# Shaping a minibinder against human Enkurin

The target was the Enkurin domain of human Enkurin: KRNEEIKKAQEDYDRYIQENLKKAAMKRLSDEEREAVLQGLKKNWEEVHKEFQSLSVFIDSIPKKIRKQRLEEEMKQLEHDIGIIEKHKIIYI

The starting design was an 86-residue minibinder: PSESLEIVRILVRVLRAQIRAGVPISAMPSIPGIAARLIERADDDDDDDDDDDDVLIVRASRRDVLSVFEDDPDVLRVLEEYAASQ

A model of the two together, with the target as the first chain:
Amino acid sequence: KRNEEIKKAQEDYDRYIQENLKKAAMKRLSDEEREAVLQGLKKNWEEVHKEFQSLSVFIDSIPKKIRKQRLEEEMKQLEHDIGIIEKHKIIYI
Amino acid sequence: PSESLEIVRILVRVLRAQIRAGVPISAMPSIPGIAARLIERADDDDDDDDDDDDVLIVRASRRDVLSVFEDDPDVLRVLEEYAASQ
Repeated sequence: KRNEEIKKAQEDYDRYIQENLKKAAMKRLSDEEREAVLQGLKKNWEEVHKEFQSLSVFIDSIPKKIRKQRLEEEMKQLEHDIGIIEKHKIIYI
Repeated sequence: PSESLEIVRILVRVLRAQIRAGVPISAMPSIPGIAARLIERADDDDDDDDDDDDVLIVRASRRDVLSVFEDDPDVLRVLEEYAASQ
């Protein structure tokens, strides 16, 4: 029974070591990489916004209403994505 | 919902937009490299996240990561081409 306690302690230590090696292999997203993601999201938002602005003032058909809703939902998703990147100054992958 | 998976989804959305805009792989910024690194490091273990508002450690199971990429075959194809070019 004492031998089982020693073996479990060794297994716990080995797991701890492997977890720390895995964490050490993770790399911080560089400022350049993080900025590239952020700029990609902002550019995408600008393109969706431009398409949204190109819709006619009068929405006179079901396809136009569906398209307007889709563009609004897409802009909201991109705003959420931008918020996640801006919230986390340091990101490890 | 895990913010780790949100990062994966963000990468896919950025790549998809660049692909649809006709951006060649050689002109893409670091995004394909980030995505490839994330896929390579994903594992089947669920790790506890140390959630700090300023710091995010991206940990997602390989199954979850691959499911996000499998929803977009164009993104997968570009990433395979990127990996072959390395």

The site combined a helical surface, including target Val37, Leu41, Ile84 and Ile85, with a short strand at target Ile90 to Tyr92. The binder's first two helices lay against the helical surface, while its strand paired with the target's through backbone hydrogen bonds.

All structures and binding effects here were computed, not measured. Each trial modified the incumbent, the best design so far, and replacements were carried forward only where stated. Residues are the binder's unless marked as the target's.

## Trial 1

Arg59→Tyr left predicted affinity about as it was. This loop arginine had sat near the likewise positive target Lys23, whereas tyrosine rested against target Lys22 and Met26. Trading apparent repulsion for packing brought no clear benefit.

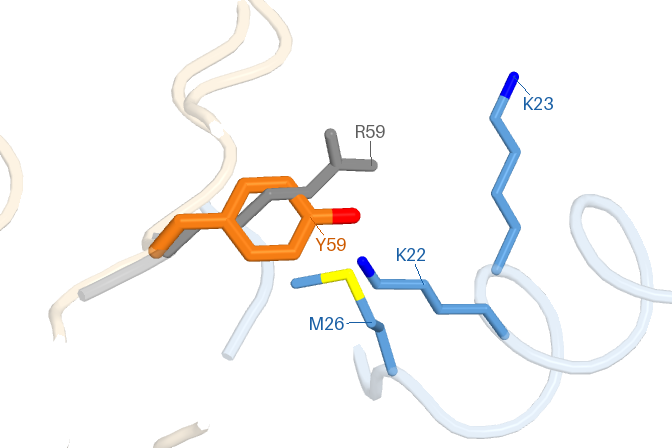
Arg59→Tyr, with the old side chain gray, the new one orange, and target Lys22, Lys23 and Met26 blue. These views use one predicted model apiece and draw its polar contacts as dashes; the description keeps to bonds found in a majority of the models.

## Trial 2

Ile7→Leu was computed to be a neutral change. Both isomers only grazed the target from the first helix, around target Ile85 and Ile91.

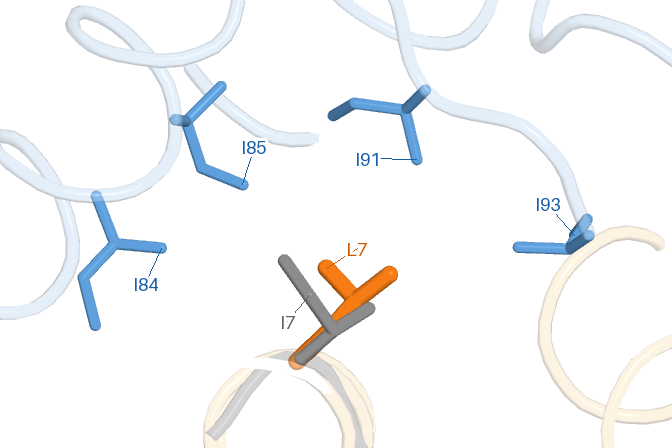
Ile7→Leu with target Ile84, Ile85, Ile91 and Ile93.

## Trial 3

The modeled complex suggested that Asp53→Gly tightened binding, and this variant became the incumbent. The loop kept its backbone hydrogen bond to target His88, while Asp51 gained a salt bridge to target Lys87 and Asp54 met target Lys89. Glycine's flexibility may have let its acidic neighbors settle against these lysines.

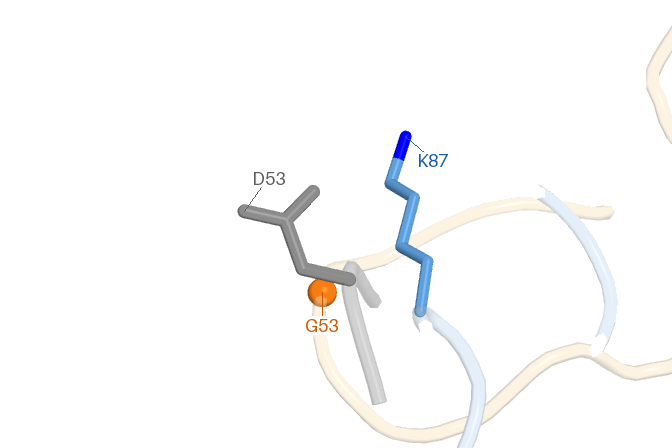
Asp53→Gly with target Lys87.

## Trial 4

For the Leu56→Asn variant, predicted binding strength shrank sharply. This strand residue still touched target His88 and kept its backbone bonds to target Ile90 and Tyr92, so its contacts did not explain the drop. Plausibly, a polar amide was costly to bury where leucine had been.

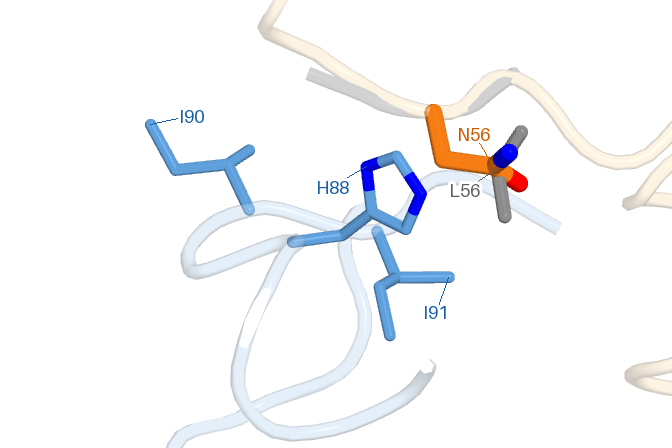
Leu56→Asn with target His88, Ile90 and Ile91.

## Trial 5

Introducing Ile7→Met/Ile10→Met/Leu56→Ser/Ile57→Val greatly lowered predicted binding. Met7 reached target Ile91, Met10 kept isoleucine's partners, and the strands stayed paired. Another polar residue at position 56 was the likeliest cause, although its effect was not isolated.

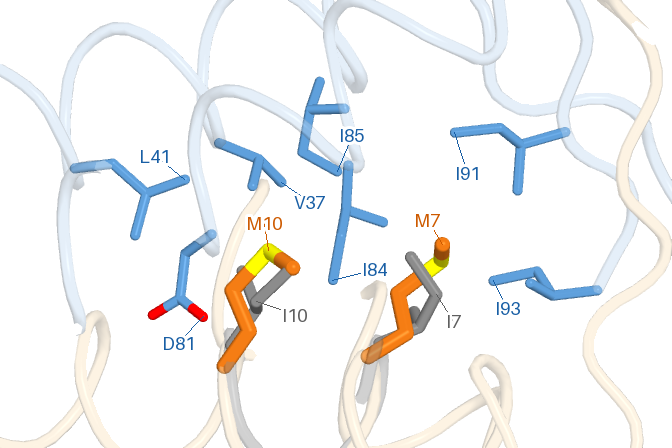
Ile10→Met/Ile7→Met with target residues including Leu41, Ile84, Ile85 and Ile91.

## Trial 6

Relative to the incumbent, Leu11→Val did not appreciably alter the modeled association. This first-helix leucine had only brushed target Val37, so little was probably at stake when the shorter valine made no lasting contact.

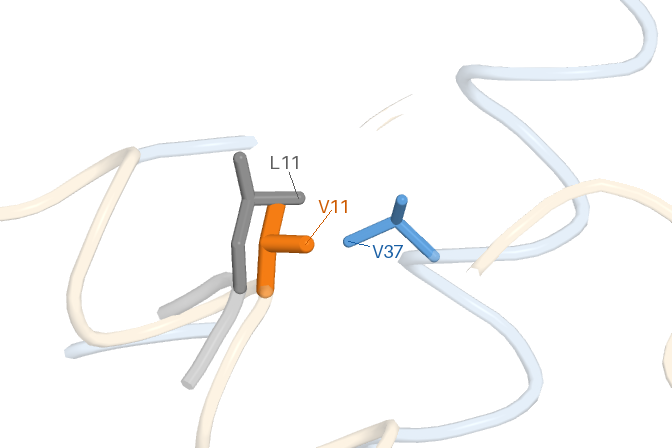
Leu11→Val with target Val37.

## Trial 7

Glu3→Lys/Ala17→Gln/Asp45→Trp/Val58→Arg weakened predicted affinity severely. Position 3 lost its salt bridge to target Lys87 and hydrogen bond to target His88. Arg58 kept its backbone pairing but brought a charge beside nonpolar target Ile93. Either could have hurt, despite Gln17 bonding to target Glu74 and Trp45 meeting target Leu21, Ala24 and Met26.

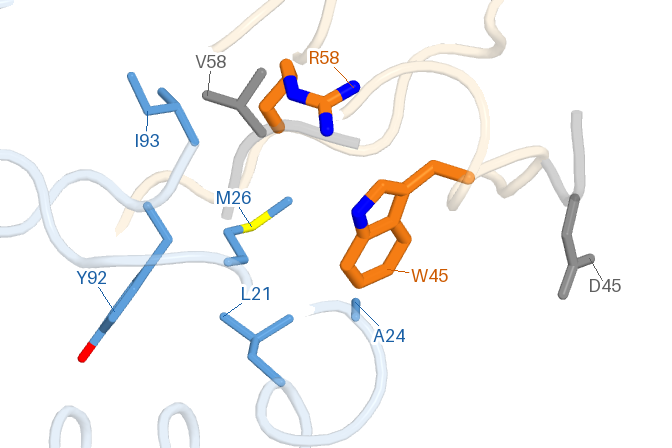
Val58→Arg/Asp45→Trp with target Leu21, Ala24, Met26, Tyr92 and Ile93, the old binder overlaid on the new pose.

## Trial 8

Glu6→Tyr/Asp43→Trp/Asp51→Thr/Leu56→Val was a predicted setback. Both aromatic residues found new partners, but salt bridges from Asp43 to target Lys22 and Asp51 to target Lys87 disappeared. Val56 preserved strand pairing with a smaller side chain. Lost charge pairing or lost bulk could have been responsible.

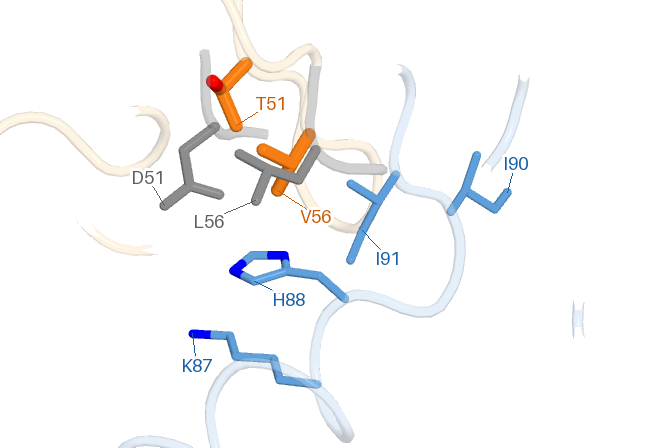
Leu56→Val/Asp51→Thr with target Lys87, His88, Ile90 and Ile91.

## Trial 9

Modeling suggested that Glu3→Arg/Ala21→Arg/Ser26→Glu/Asp64→Ser tightened binding slightly, and all four entered the incumbent. Arg21 reached from the first helix where alanine could not, forming a salt bridge with target Glu47 and a hydrogen bond with target Asn44, though near positive target Lys43. Arg3 gave up the bridge to target Lys87 and leaned on target Ile84. Positions 26 and 64 stayed off the interface. Arg21 was a plausible but unproven contributor.

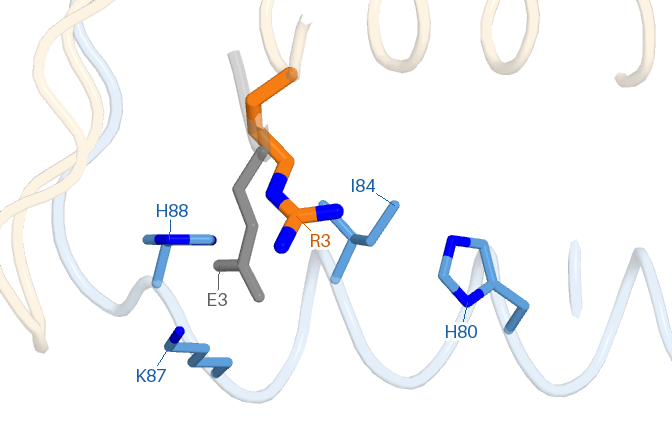
Glu3→Arg with target His80, Ile84, Lys87 and His88.

## Trial 10

For the Ile57→Val variant, computed binding strength persisted. Valine, also branched and well suited to strands, kept the contacts with target Met26 and Tyr92, suggesting that isoleucine's extra carbon was dispensable.

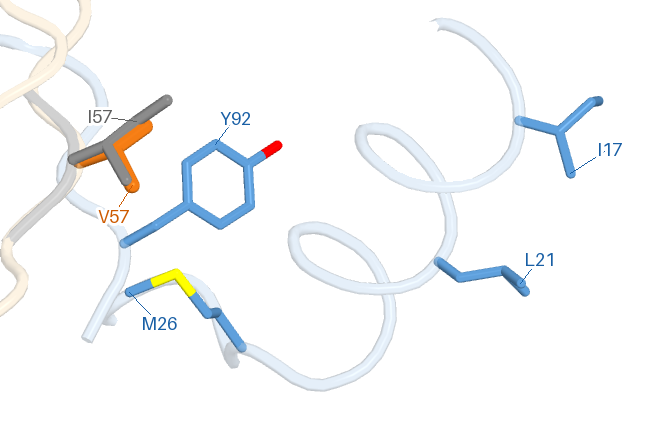
Ile57→Val with target Ile17, Leu21, Met26 and Tyr92.

## Trial 11

Introducing Arg3→Met/Ile10→Tyr/Val14→Tyr/Arg20→Tyr lowered predicted binding steeply, and the binder shifted. Ile10 had nestled among target Leu41, Asp81, Ile84 and Ile85; Tyr10 instead met target Ala36 and Gly40. Position 14 lost its hold on target Gly40 and Leu41. Met3 still touched target Ile84, and position 20 remained unengaged. The rings at 10 and 14 were probably too bulky for this snug surface, though neither was tested alone.

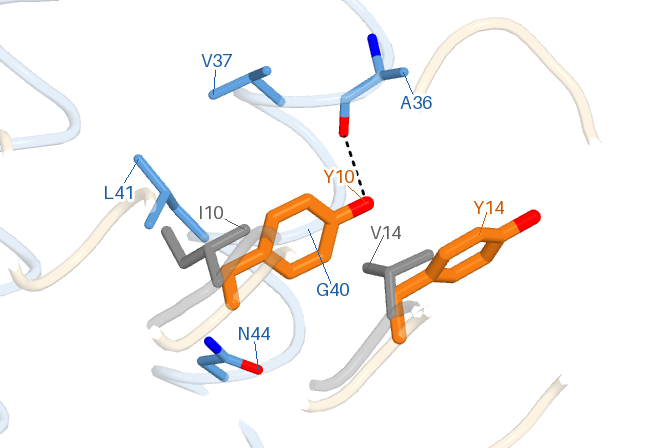
Ile10→Tyr/Val14→Tyr with target Ala36, Val37, Gly40, Leu41 and Asn44, the old binder overlaid on the new pose.

## Trial 12

Relative to the incumbent, Ile7→Leu again left the modeled association essentially unaltered. Leucine now sat against target Ile93, which isoleucine had only skimmed, without evident benefit.

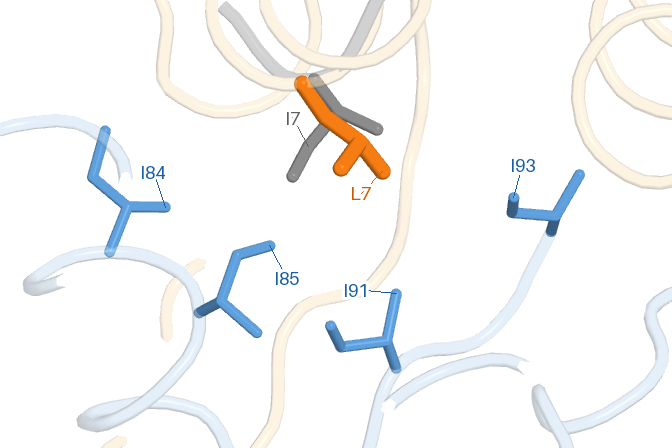
Ile7→Leu with target Ile84, Ile85, Ile91 and Ile93.

## Trial 13

Ile7→Thr/Arg13→Ser/Arg21→His/Arg41→Asn left predicted affinity roughly unchanged. Thr7 stayed peripheral, Ser13 lost the salt bridge to target Asp81, and Asn41 kept a bond to the backbone of target Ile93. His21 hydrogen-bonded to target Glu47 while Arg20 took over that salt bridge, perhaps cushioning the losses.

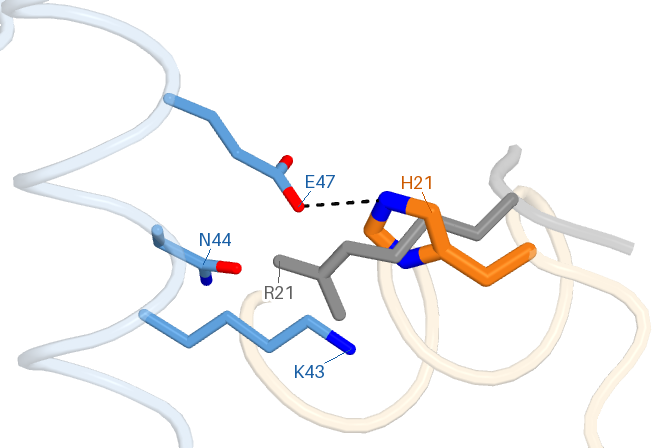
Arg21→His with target Lys43, Asn44 and Glu47.

## Trial 14

Leu38→Met came out neutral in the prediction. Both side chains lay against target Ile93 from the second helix, consistent with their similar size and nonpolar character.

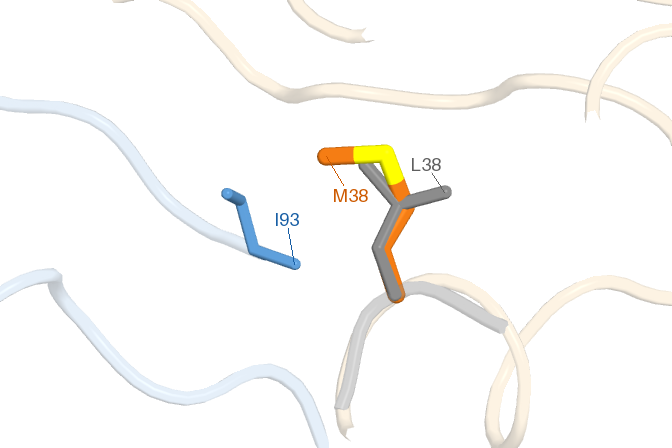
Leu38→Met with target Ile93.

## Trial 15

The modeled complex suggested that Ile31→Tyr tightened binding slightly, making this variant the incumbent. On the second helix, tyrosine retained the packing against target Ala36 and Val37 and added a hydrogen bond to that alanine's backbone. The combination may explain the small gain.

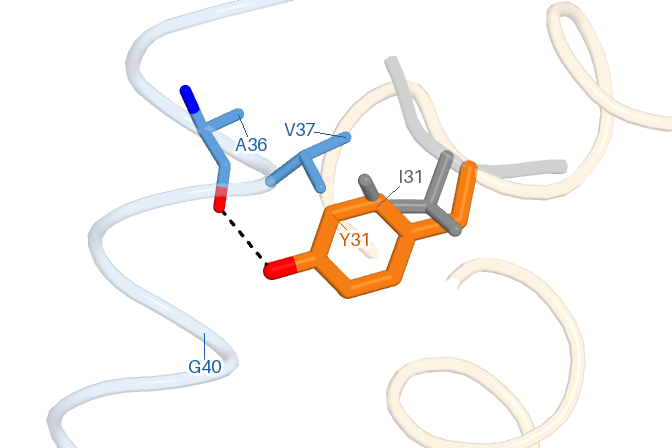
Ile31→Tyr with target Ala36, Val37 and Gly40.

## Trial 16

For the Arg59→Lys variant, expected binding strength held steady. Arginine had been near positive target Lys22, whereas lysine had no consistent partner. Once again, easing apparent repulsion here made little difference.

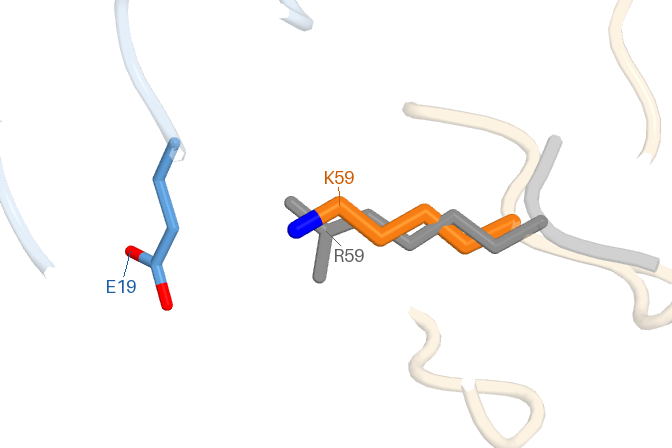
Arg59→Lys with target Glu19.

## Trial 17

Introducing Val12→Ala/Tyr31→Val/Asp52→Glu/Ile57→Val left predicted binding largely intact. Val31 lost the hydrogen bond but still covered target Ala36 and Val37, suggesting that the bond was optional. Glu52 dropped a salt bridge to target Lys87, Ala12 stayed off the interface, and Val57 still met target Met26 and Tyr92.

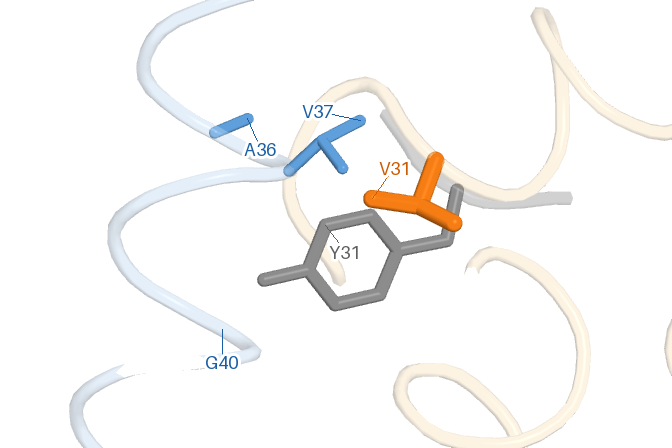
Tyr31→Val with target Ala36, Val37 and Gly40.

## Trial 18

Relative to the incumbent, Arg13→His/Tyr31→Gln/Gly53→Leu/Ile57→Trp weakened the modeled association. His13 lost the bridge to target Asp81, Gln31 kept its hydrogen bond but left target Val37, and Trp57 retained isoleucine's partners. Backbone bonds from positions 53 and 54 to target His88 and Lys89 disappeared. That fitted a loop preferring glycine, but no single replacement could be blamed.

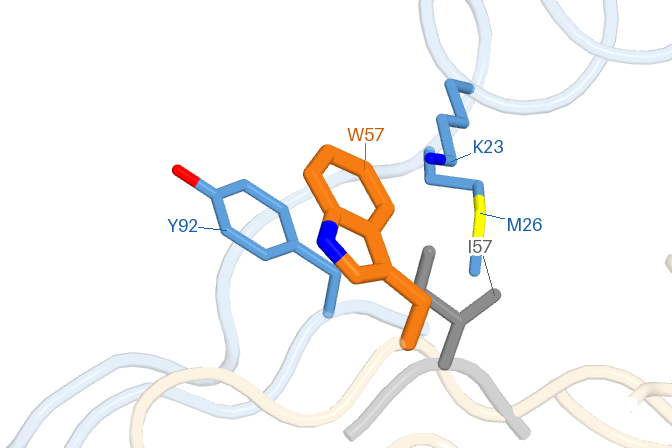
Ile57→Trp with target Lys23, Met26 and Tyr92.

## The resulting design

The best design came from trial 15: PSRSLEIVRILVRVLRAQIRRGVPIEAMPSYPGIAARLIERADDDDDDDDDDGDVLIVRASRRSVLSVFEDDPDVLRVLEEYAASQ

It carried Glu3→Arg/Ala21→Arg/Ser26→Glu/Ile31→Tyr/Asp53→Gly/Asp64→Ser and was predicted to bind far better than the start, with a confidently modeled interface.

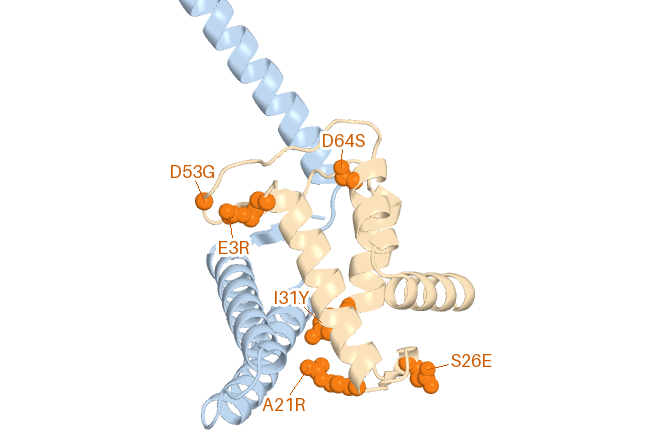
The final complex, with the target pale blue, the binder pale orange, and side chains differing from the start as orange spheres.

## What this target wants

The predictions favored pairing binder residues 54 to 58 with the target's strand, using nonpolar side chains from 55 onward. Leucine at 56 was the clearest preference, while 57 accepted isoleucine or valine. Just upstream, they favored glycine at 53 in an acidic loop facing target Lys87 and Lys89.

On the helices, they favored compact nonpolar residues at 10 and 14 against target Leu41, and a side chain at 31 covering target Ala36 and Val37, with tyrosine slightly ahead of isoleucine. An arginine within reach of target Glu47 may have helped. Positions 7, 11, 38 and 59 tolerated the single replacements tried.

The predictions argued most directly against a polar residue at 56. Less certainly, because these came with other replacements, they argued against large rings at 10 and 14, a charge at 58, and bulk at 53.